The target is a GNAT family acetyltransferase from Micromonosporaceae.

Target sequence: MHVDVEKVLTGTRREEAWHLYTTAFEELRYAAVQRHLMHRGEFDEVLADDRVEKYVSLTSDGRLAGLSTFTNDLDAMPLISPDYFAHRWPDRYAERRIWYLGFVAIAADQRRSGVFEALIEKMWRVVRANAGIAALDLCARNESRQLDAAITRTLTALTPDVVATRLDTQAFWSWELPTAS

Starting nanobody, numbered sequentially along the chain: EVQLVESGGGVVQPGGSLRLSCAASGFDFEYVNMYWYRQAAGIERELIASITNTGTAYYVDSVKGRFTISRDNSENTMYLQMNSLRAEDTGLYYCAKPNPDGAGPSRYLSEGSLVWGQGTLVTVSS

Predicted complex (target, then binder):
């Protein structure tokens, strides 16, 4: 399983990436309160942003099998707080040794092919080489499906003494007037 | 064996230029953030410039615009081009990298988190 790392995606690869992304995350439109799906313009900006690396896995016939985004410039992640990381790990933050994973999208026909593990392994190699930290966010649905445990198993196989920590949560609430009974 | 060997230090007049090199071996250089620190007499080492594994450079304000950090992954070498040197730039200059084995029982401590070269002396004097 081969993974290429690119700073910018353009042309037909950009179009293919958009299709993979929207198809992979379509379910979350209805399963999560927080909007995880970027609008096309936002997605294009991420693909053009050379602070955000694109990890690309292709099938043998050259189609996108998987795509992830990864950055150690936390200012490139508009919805997280770099100050949180700067406060908690000041030296690693100052030394650019904190990575954030924006998303991982796997083609439906590749979900049991090892593409996910290959993407995680390639990204982790950089983090390990720098004695760094990798972080991401998971919605409640992905936690209930134990995606955090799957990532931890993959990383533990690569680095047996890795420490997994749940950093934060967000609760969404509603208050509703009853309908007439 | 991990080695970091600095070179290029010397004596230079104010306003002059020097180029420092850090030759690296024993690790996969292209994956690793690299740093330049300097130490003036009686002062702790201070980070002055960093270059990420992907080539993005960052500087402290006191050297921004005068110093340029760069890397050549095919030669496993990092550089620091120092222009418009001032007397306060005098000191020992160290290259450094993260220590991947520093993630042991003291993971929450930054102490011992870096691997250092031996340093190269830069003296700016008239």
């Amino acid at each position: 399983m081969h993974v290429d790392v690119e700073k910018v995606l353009t042309g037909t690869r950009r179009e293919e990436a958009w299709h993979l992304y929207t198809t992979a995350f379509e379910e979350l439109r209805y399963a999560a309160v927080q909007r995880h799906l970027m609008h096309r313009g936002e997605f294009d900006e991420v693909l053009a942003d050379d602070r955000v690396e694109k990890y690309v896995s292709l099938t043998s016939d050259g189609r996108l099998a998987g795509l992830s985004t990864f950055t150690n410039d936390l200012d490139a992640m508009p919805l997280i707080s770099p100050d949180y990381f700067a406060h908690r790990w000041p030296d690693r933050y100052a030394e650019r040794r904190i990575w954030y994973l924006g998303f991982v999208a796997i083609a439906a026909d590749q979900r049991r092919s090892g593409v996910f593990e290959a993407l995680i392994e390639k990204m982790w190699r950089v983090v390990r080489a720098n004695a760094g930290i990798a972080a991401l966010d998971l919605c409640a649905r992905n936690e209930s499906r134990q995606l955090d445990a799957a990532i931890t198993r993959t990383l533990t196989a690569l680095t047996p003494d890795v420490v997994a920590t749940r950093l934060d949560t967000q609760a969404f609430w509603s208050w509703e007037l009853p309908t007439a009974s | 064996e991990v080695q970091l060997v600095e070179s290029g230090g010397g004596v230079v007049q104010p306003g002059g230029s020097l180029r420092l090199s850090c030759a690296a071996s024993g690790f996969d250089f292209e994956y690793v953030n690299m740093y330049w620190y300097r130490q003036a007499a009686g002062i702790e080492r201070e980070l002055i410039a960093s270059i990420t594994n992907t080539g993005t450079a960052y500087y402290v304000d006191s050297v921004k615009g005068r110093f340029t950090i760069s890397r050549d992954n095919s030669e496993n070498t990092m550089y620091l081009q120092m222009n418009s040197l001032r007397a306060e730039d005098t000191g020992l200059y160290y290259c450094a990298k993260p220590n991947p084995d520093g993630a042991g029982p003291s993971r929450y401590l930054s102490e011992g988190s870096l691997v250092w070269g031996q340093g190269t002396l830069v003296t700016v004097s008239s």

All the structures and binding effects described here are computed, and none has been measured.

The first step is Y108W/S113Y, in the binder's CDR3. Y108 has no stable contact with the target, and S113 only grazes target R97. For this variant, the predicted affinity declines. W108 finds no partner either, while Y113 lies against target R92. The contacts don't explain the loss, and the starting design remains the running best.

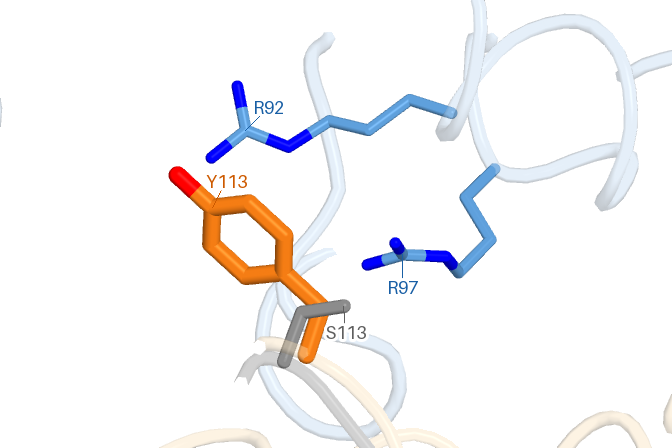
S113Y beside target R92 and R97, with the old side chain gray, the new one orange and the target's residues blue. Throughout, dashed lines are the polar contacts of just the one model drawn; the description keeps to bonds found in a majority of the models.

Next is N53P/T56I, in CDR2. Binder N53 lightly brushes target E53, N72, W99 and V126, while T56 has no settled partner. With this pair, the binder is expected to bind less tightly. P53 rests on target V126 and I56 on target K7, R51 and E53, but hydrogen bonds disappear between binder T54 and target K7, and from binder N33 and Y37 to target E95. Proline may distort the loop, though its effect isn't isolated. Neither mutation is kept.

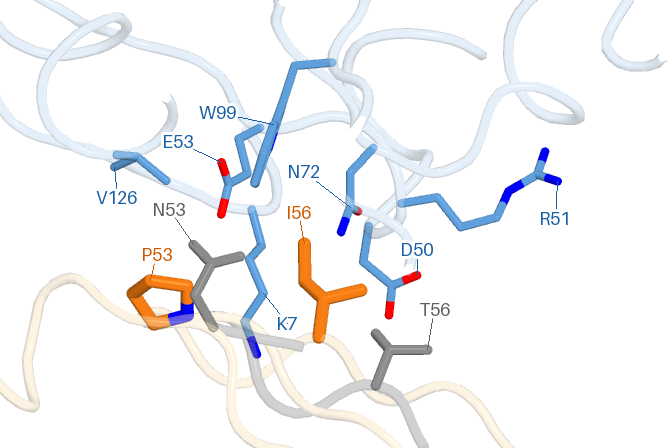
N53P/T56I among target K7, R51, E53, W99 and V126.

Y35R/A103Y changes a CDR1 tyrosine that leans on target E95 and hydrogen-bonds to its backbone, along with an unengaged CDR3 alanine. The computation gives much weaker binding, and the pair is dropped. The binder can no longer be placed reliably. Arginine might seem a natural partner for glutamate, but it may be a poor substitute for the ring's packing and precisely held hydroxyl.

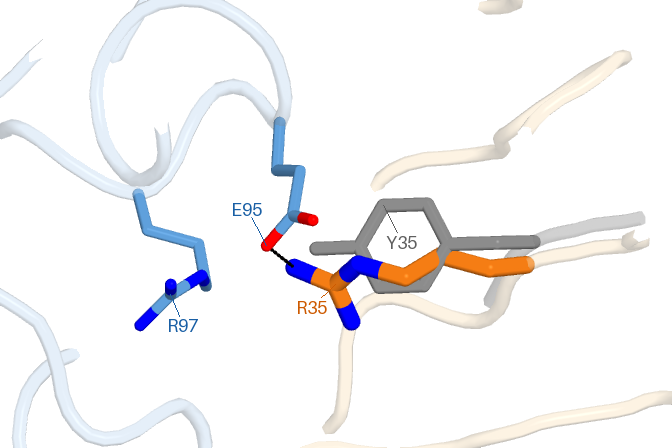
The site of Y35R, with target E95 and R97.

N33W/P98Y enlarges two binder residues that meet target N130. N33 also hydrogen-bonds to the backbone of target E95 and R96, and P98 sits against target R97. Modeling suggests that the binder loses a great deal of affinity. No convincing bound arrangement emerges, plausibly because two large rings overcrowd this spot. The starting design stays.

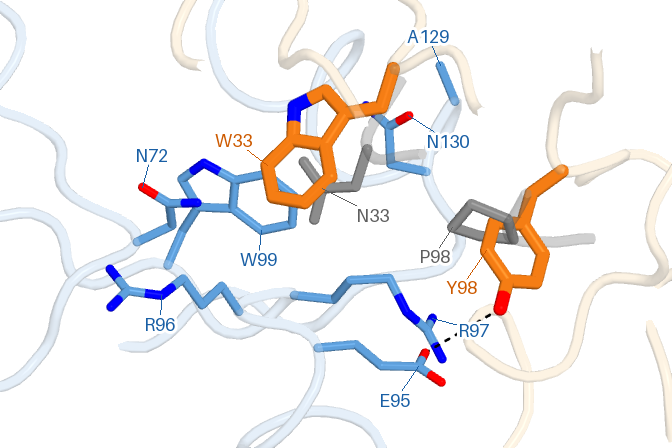
The sites of N33W/P98Y, with target E95, R96, R97, W99 and N130.

V32T/N33L replaces the same hydrogen-bonding asparagine and its neighbor V32, which just reaches target A129 and N130. For this variant, the predicted affinity improves greatly, and it becomes the running best. T32 remains peripheral, but L33 nestles against target R97, W99 and N130 and keeps the backbone hydrogen bond to N130. Elsewhere, binder T56 gains a bond to the backbone of target D50, and binder Y37 loses its bond to target E95. Leucine probably suits the nonpolar surfaces of the tryptophan ring and arginine stem, although the gain belongs to the pair.

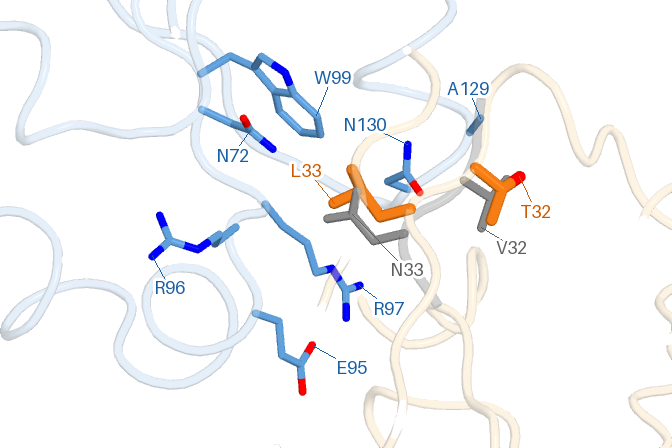
V32T/N33L with target R97, W99, A129 and N130.

On that background comes T56I/A57P. Binder T56 hydrogen-bonds to target K7 and the backbone of D50, while A57 makes no lasting contact. With these mutations, the binder is expected to bind more tightly, and both are carried forward. I56 lies across target K7, D50, R51 and E53, P57 stays unengaged, and binder Y58 lets go of target D73. Isoleucine may fit the carbon portions of those charged side chains, or proline may steady the end of CDR2.

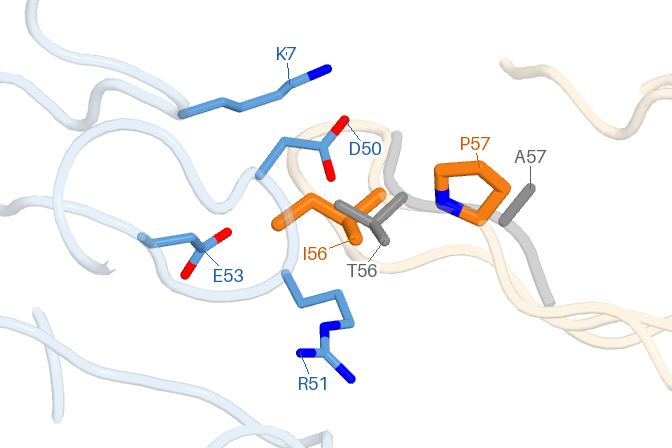
T56I/A57P with target K7, D50, R51 and E53.

R107W/L114K alters CDR3, where R107 hydrogen-bonds to the backbone of target H87 and L114 rests on target E95. The computed result is weaker binding, so the running best stands. K114 forms a salt bridge with E95, but W107 only skims target A131 and the binder shifts. Binder L33 leaves target R97, and binder A103 and G104 lose target A131 and R92, respectively. An added charge pair apparently cannot pay for that rearrangement.

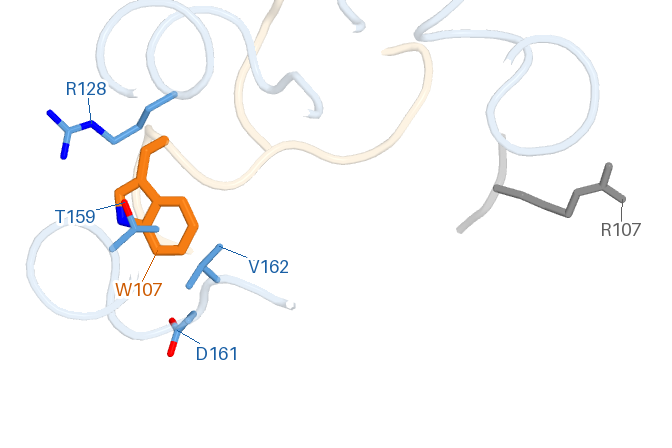
R107W near target R128, T159, D161 and V162, with the previous binder superimposed on the new pose.

In G55Y/S113Y, binder G55 starts in faint contact with target K7. Binder S113 by now hydrogen-bonds to target E95 and, through its own backbone, to R97. Modeling suggests a loss of affinity, and the pair is set aside. Y55 makes a backbone hydrogen bond to K7, and Y113 reaches target D91 and keeps the R97 bond but gives up E95. Binder L33 also loses its packing against target R97, W99 and N130, so the added bulk may be unseating CDR1.

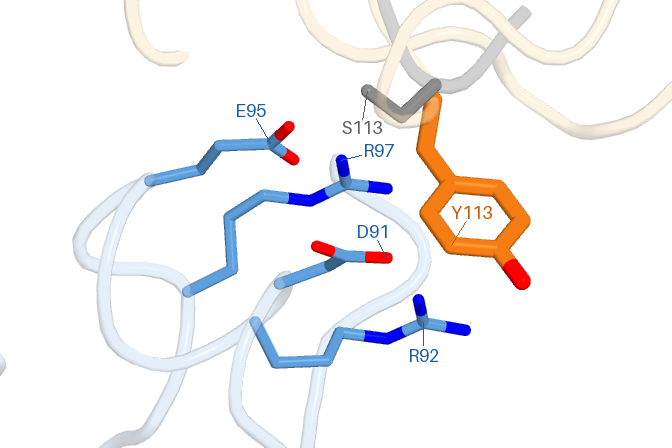
S113Y with target D91, R92, E95 and R97.

G55D/L114H again changes the binder glycine beside target K7, this time with the leucine on target E95. For this variant, the predicted affinity falls, and neither mutation stays. D55 makes no salt bridge to the lysine, and H114 simply takes over the contact with E95. The cost may be indirect, since binder L33, N53 and A103 come away from target R97, V126 and A131, respectively.

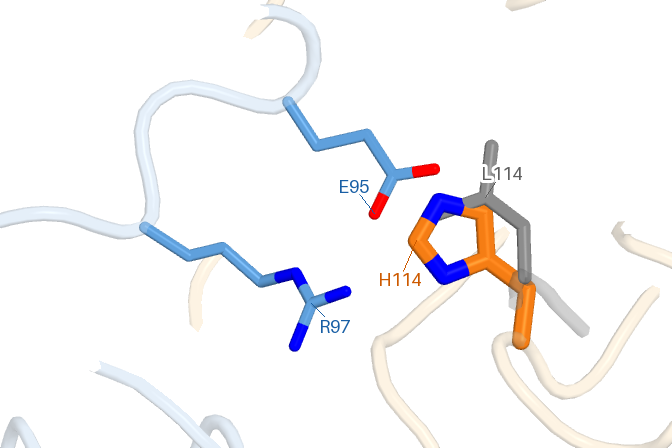
L114H next to target E95 and R97.

L33T/A103Y replaces the binder leucine lodged against target R97, W99 and N130, and the alanine touching target A131. With this pair, the binder is expected to bind far less tightly. T33 hydrogen-bonds to N130 but lacks the leucine's packing, and Y103 moves onto target R92. Binder G104 and R107 lose their bonds to target R92 and H87. This fits a need for nonpolar packing at position 33, though the tyrosine may share the blame. Both are discarded.

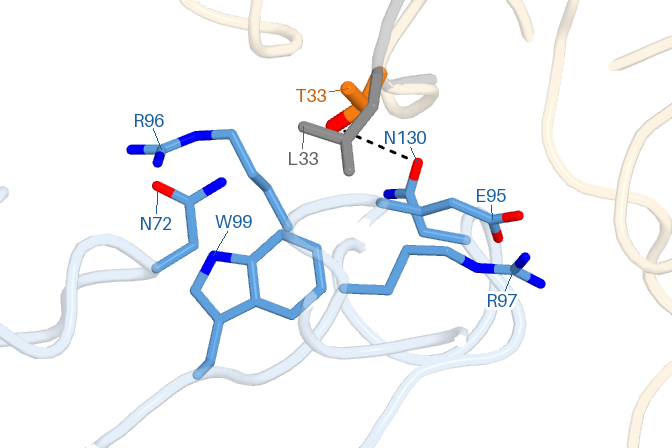
L33T amid target E95, R96, R97, W99 and N130.

The next step is P98V/S106H. Binder P98 lies against target R97 and N130, and S106 is in marginal contact with target R92. Computed binding is essentially unaltered, and the running best is retained. V98 covers the same two residues, suggesting that another compact nonpolar side chain will serve, while H106 has no regular partner. Binder Y31 gains a hydrogen bond to target K122, perhaps offsetting the contacts that binder L33, A103 and G104 lose with target R97, A131 and R92.

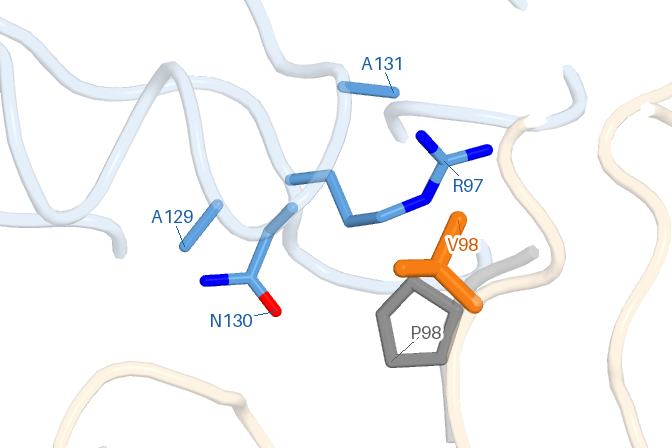
P98V with target R97, A129, N130 and A131.

S50E/N53S changes CDR2, where S50 grazes target R96 and N53 sits on target V126. In the model, the binder loses affinity, and the pair goes no further. E50 makes a salt bridge with R96 and a hydrogen bond to target N72, but the shorter S53 scarcely reaches V126, and binder A103, G104 and R107 lose contacts. The new polar interactions may not repay the lost packing and the cost of stripping water from a glutamate.

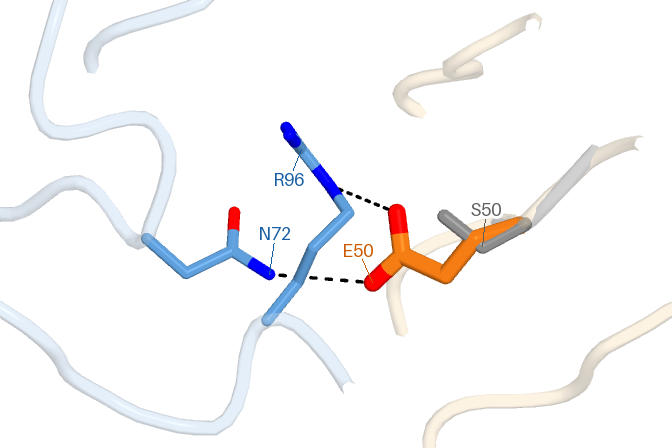
S50E beside target N72 and R96.

S113E/L114N replaces two binder residues on target E95: the serine that hydrogen-bonds to it and to target R97, and the leucine that covers it. For this variant, the predicted affinity declines. N114 hydrogen-bonds to E95, but E113 disengages, possibly repelled by that like charge. Binder G104, R107 and L109 also lose contacts, as though CDR3 were loosening. The running best is unchanged.

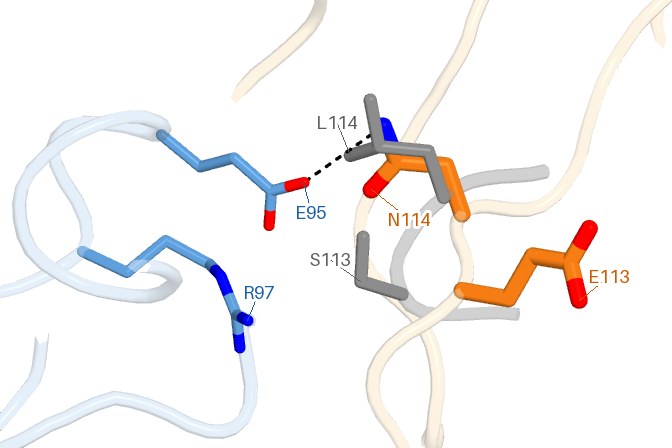
S113E/L114N with target E95 and R97.

I56R/A103I exchanges the binder isoleucine spanning target K7, D50, R51 and E53, and the alanine on target A131. With these mutations, the binder is expected to bind much less tightly, and they are rejected. R56 retains only R51 and pairs with neither acid, while I103 loses its hold and binder G104, R107 and Y108 shed contacts. Arginine may be uncomfortable beside two positive target residues, and the bulkier I103 may displace CDR3.

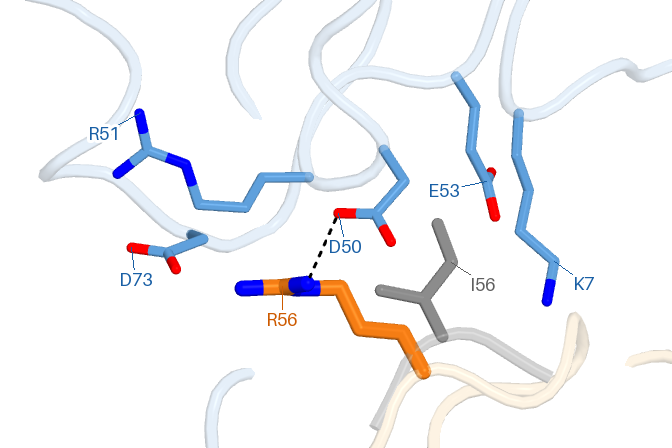
I56R among target K7, D50, R51, E53 and D73.

T32L/P98E involves binder T32, at the fringe of target N130, and P98, against target R97 and N130. The calculation returns far weaker binding, with no dependable placement of the binder and so no contacts to interpret. Since valine is tolerated at 98, burying a charge there is a plausible cause, but L32 cannot be cleared. The pair is dropped.

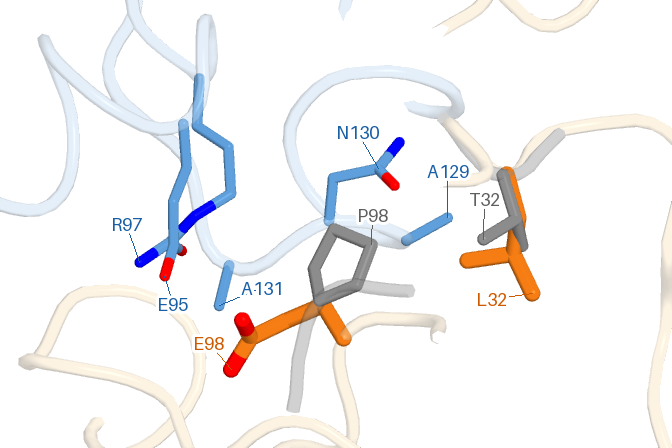
The sites of T32L/P98E, with target R97, A129, N130 and A131.

S50Q/L114H revisits the binder serine near target R96 and the leucine on target E95. Modeling suggests reduced affinity, leaving the running best in place. Q50 contacts both target residues, H114 hydrogen-bonds to E95, and binder Y37 and Y58 regain bonds to target E95 and D73. However, binder I56 slips off target R51 and E53, and A103 off target A131. The extra hydrogen bonds, which must compete with water, seem not to make up for that packing.

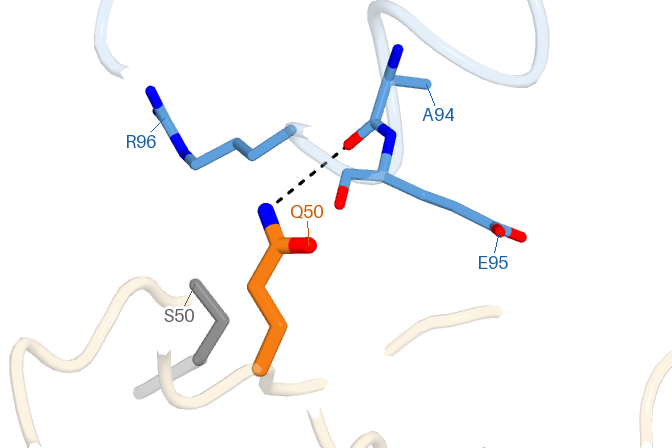
S50Q with target A94, E95 and R96.

T32I/Y108P changes the binder threonine skirting target N130 and a CDR3 tyrosine that now rests on target P90. For this variant, the predicted affinity improves, making it the running best. I32 settles on target A129, while P108 has no persistent contact, and binder R107 and L109 lose hydrogen bonds to target H87 and D91. The new nonpolar contact is an appealing explanation, though proline could also help by restricting the loop.

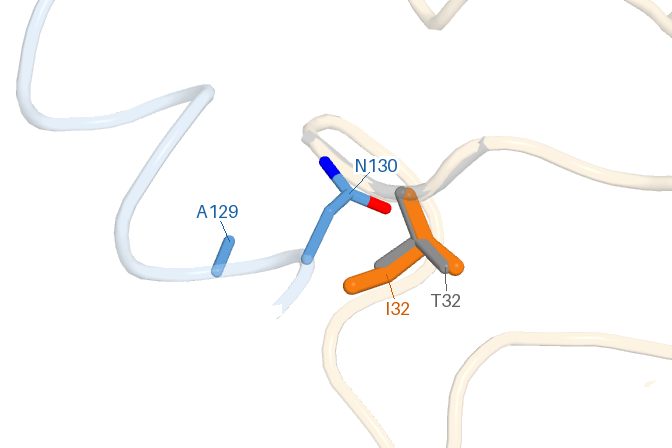
T32I beside target A129 and N130.

I56T/S110G restores threonine where binder I56 lies on target K7, R51 and E53, and removes an unengaged CDR3 side chain. With this pair, the binder is expected to bind about as tightly, and it is not adopted. T56 only brushes that patch, and G110 makes no stable contact. The isoleucine's packing thus looks dispensable here, which cautions against crediting it alone for the gain from T56I/A57P.

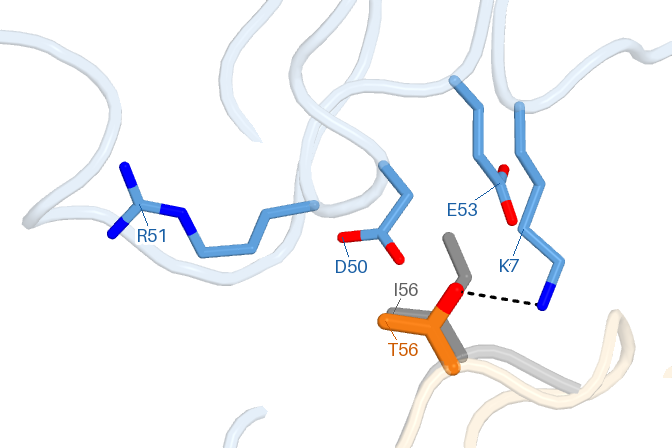
I56T with target K7, D50, R51 and E53.

The best design overall carries V32I/N33L/T56I/A57P/Y108P. Its interface is modeled with confidence, and it is predicted to bind far more tightly than the start.

Final sequence: EVQLVESGGGVVQPGGSLRLSCAASGFDFEYILMYWYRQAAGIERELIASITNTGIPYYVDSVKGRFTISRDNSENTMYLQMNSLRAEDTGLYYCAKPNPDGAGPSRPLSEGSLVWGQGTLVTVSS

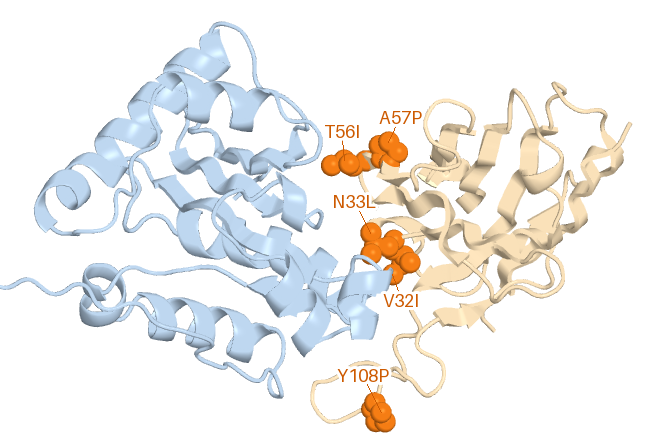
The final complex, with the target pale blue, the binder pale orange and side chains that differ from the start as orange spheres.

Against this target, the predictions favor moderately sized nonpolar side chains around target R97, W99, A129 and N130: leucine at binder position 33, isoleucine at 32, and proline or valine at 98. Binder Y31 adds contacts with target R125 and N130. Target E95 is best served by the binder's original Y35, S113 and L114, which supply a ring, a small hydrogen-bond donor and a nonpolar cover. In CDR2, the favored arrangement keeps N53 on target V126, T54 bonded to target K7 and E53, and Y58 on target R96, with isoleucine or threonine at 56 beside P57.

Because the mutations come in pairs, the warnings are inferences too. The predictions disfavor large rings at binder 33 and 98 together, a small polar residue in place of L33, bulk at 103 or 113, and new charges at 35, 56, 98 or 113. They also give no reward for new salt bridges or hydrogen bonds from 50 or 114 when packing is lost elsewhere.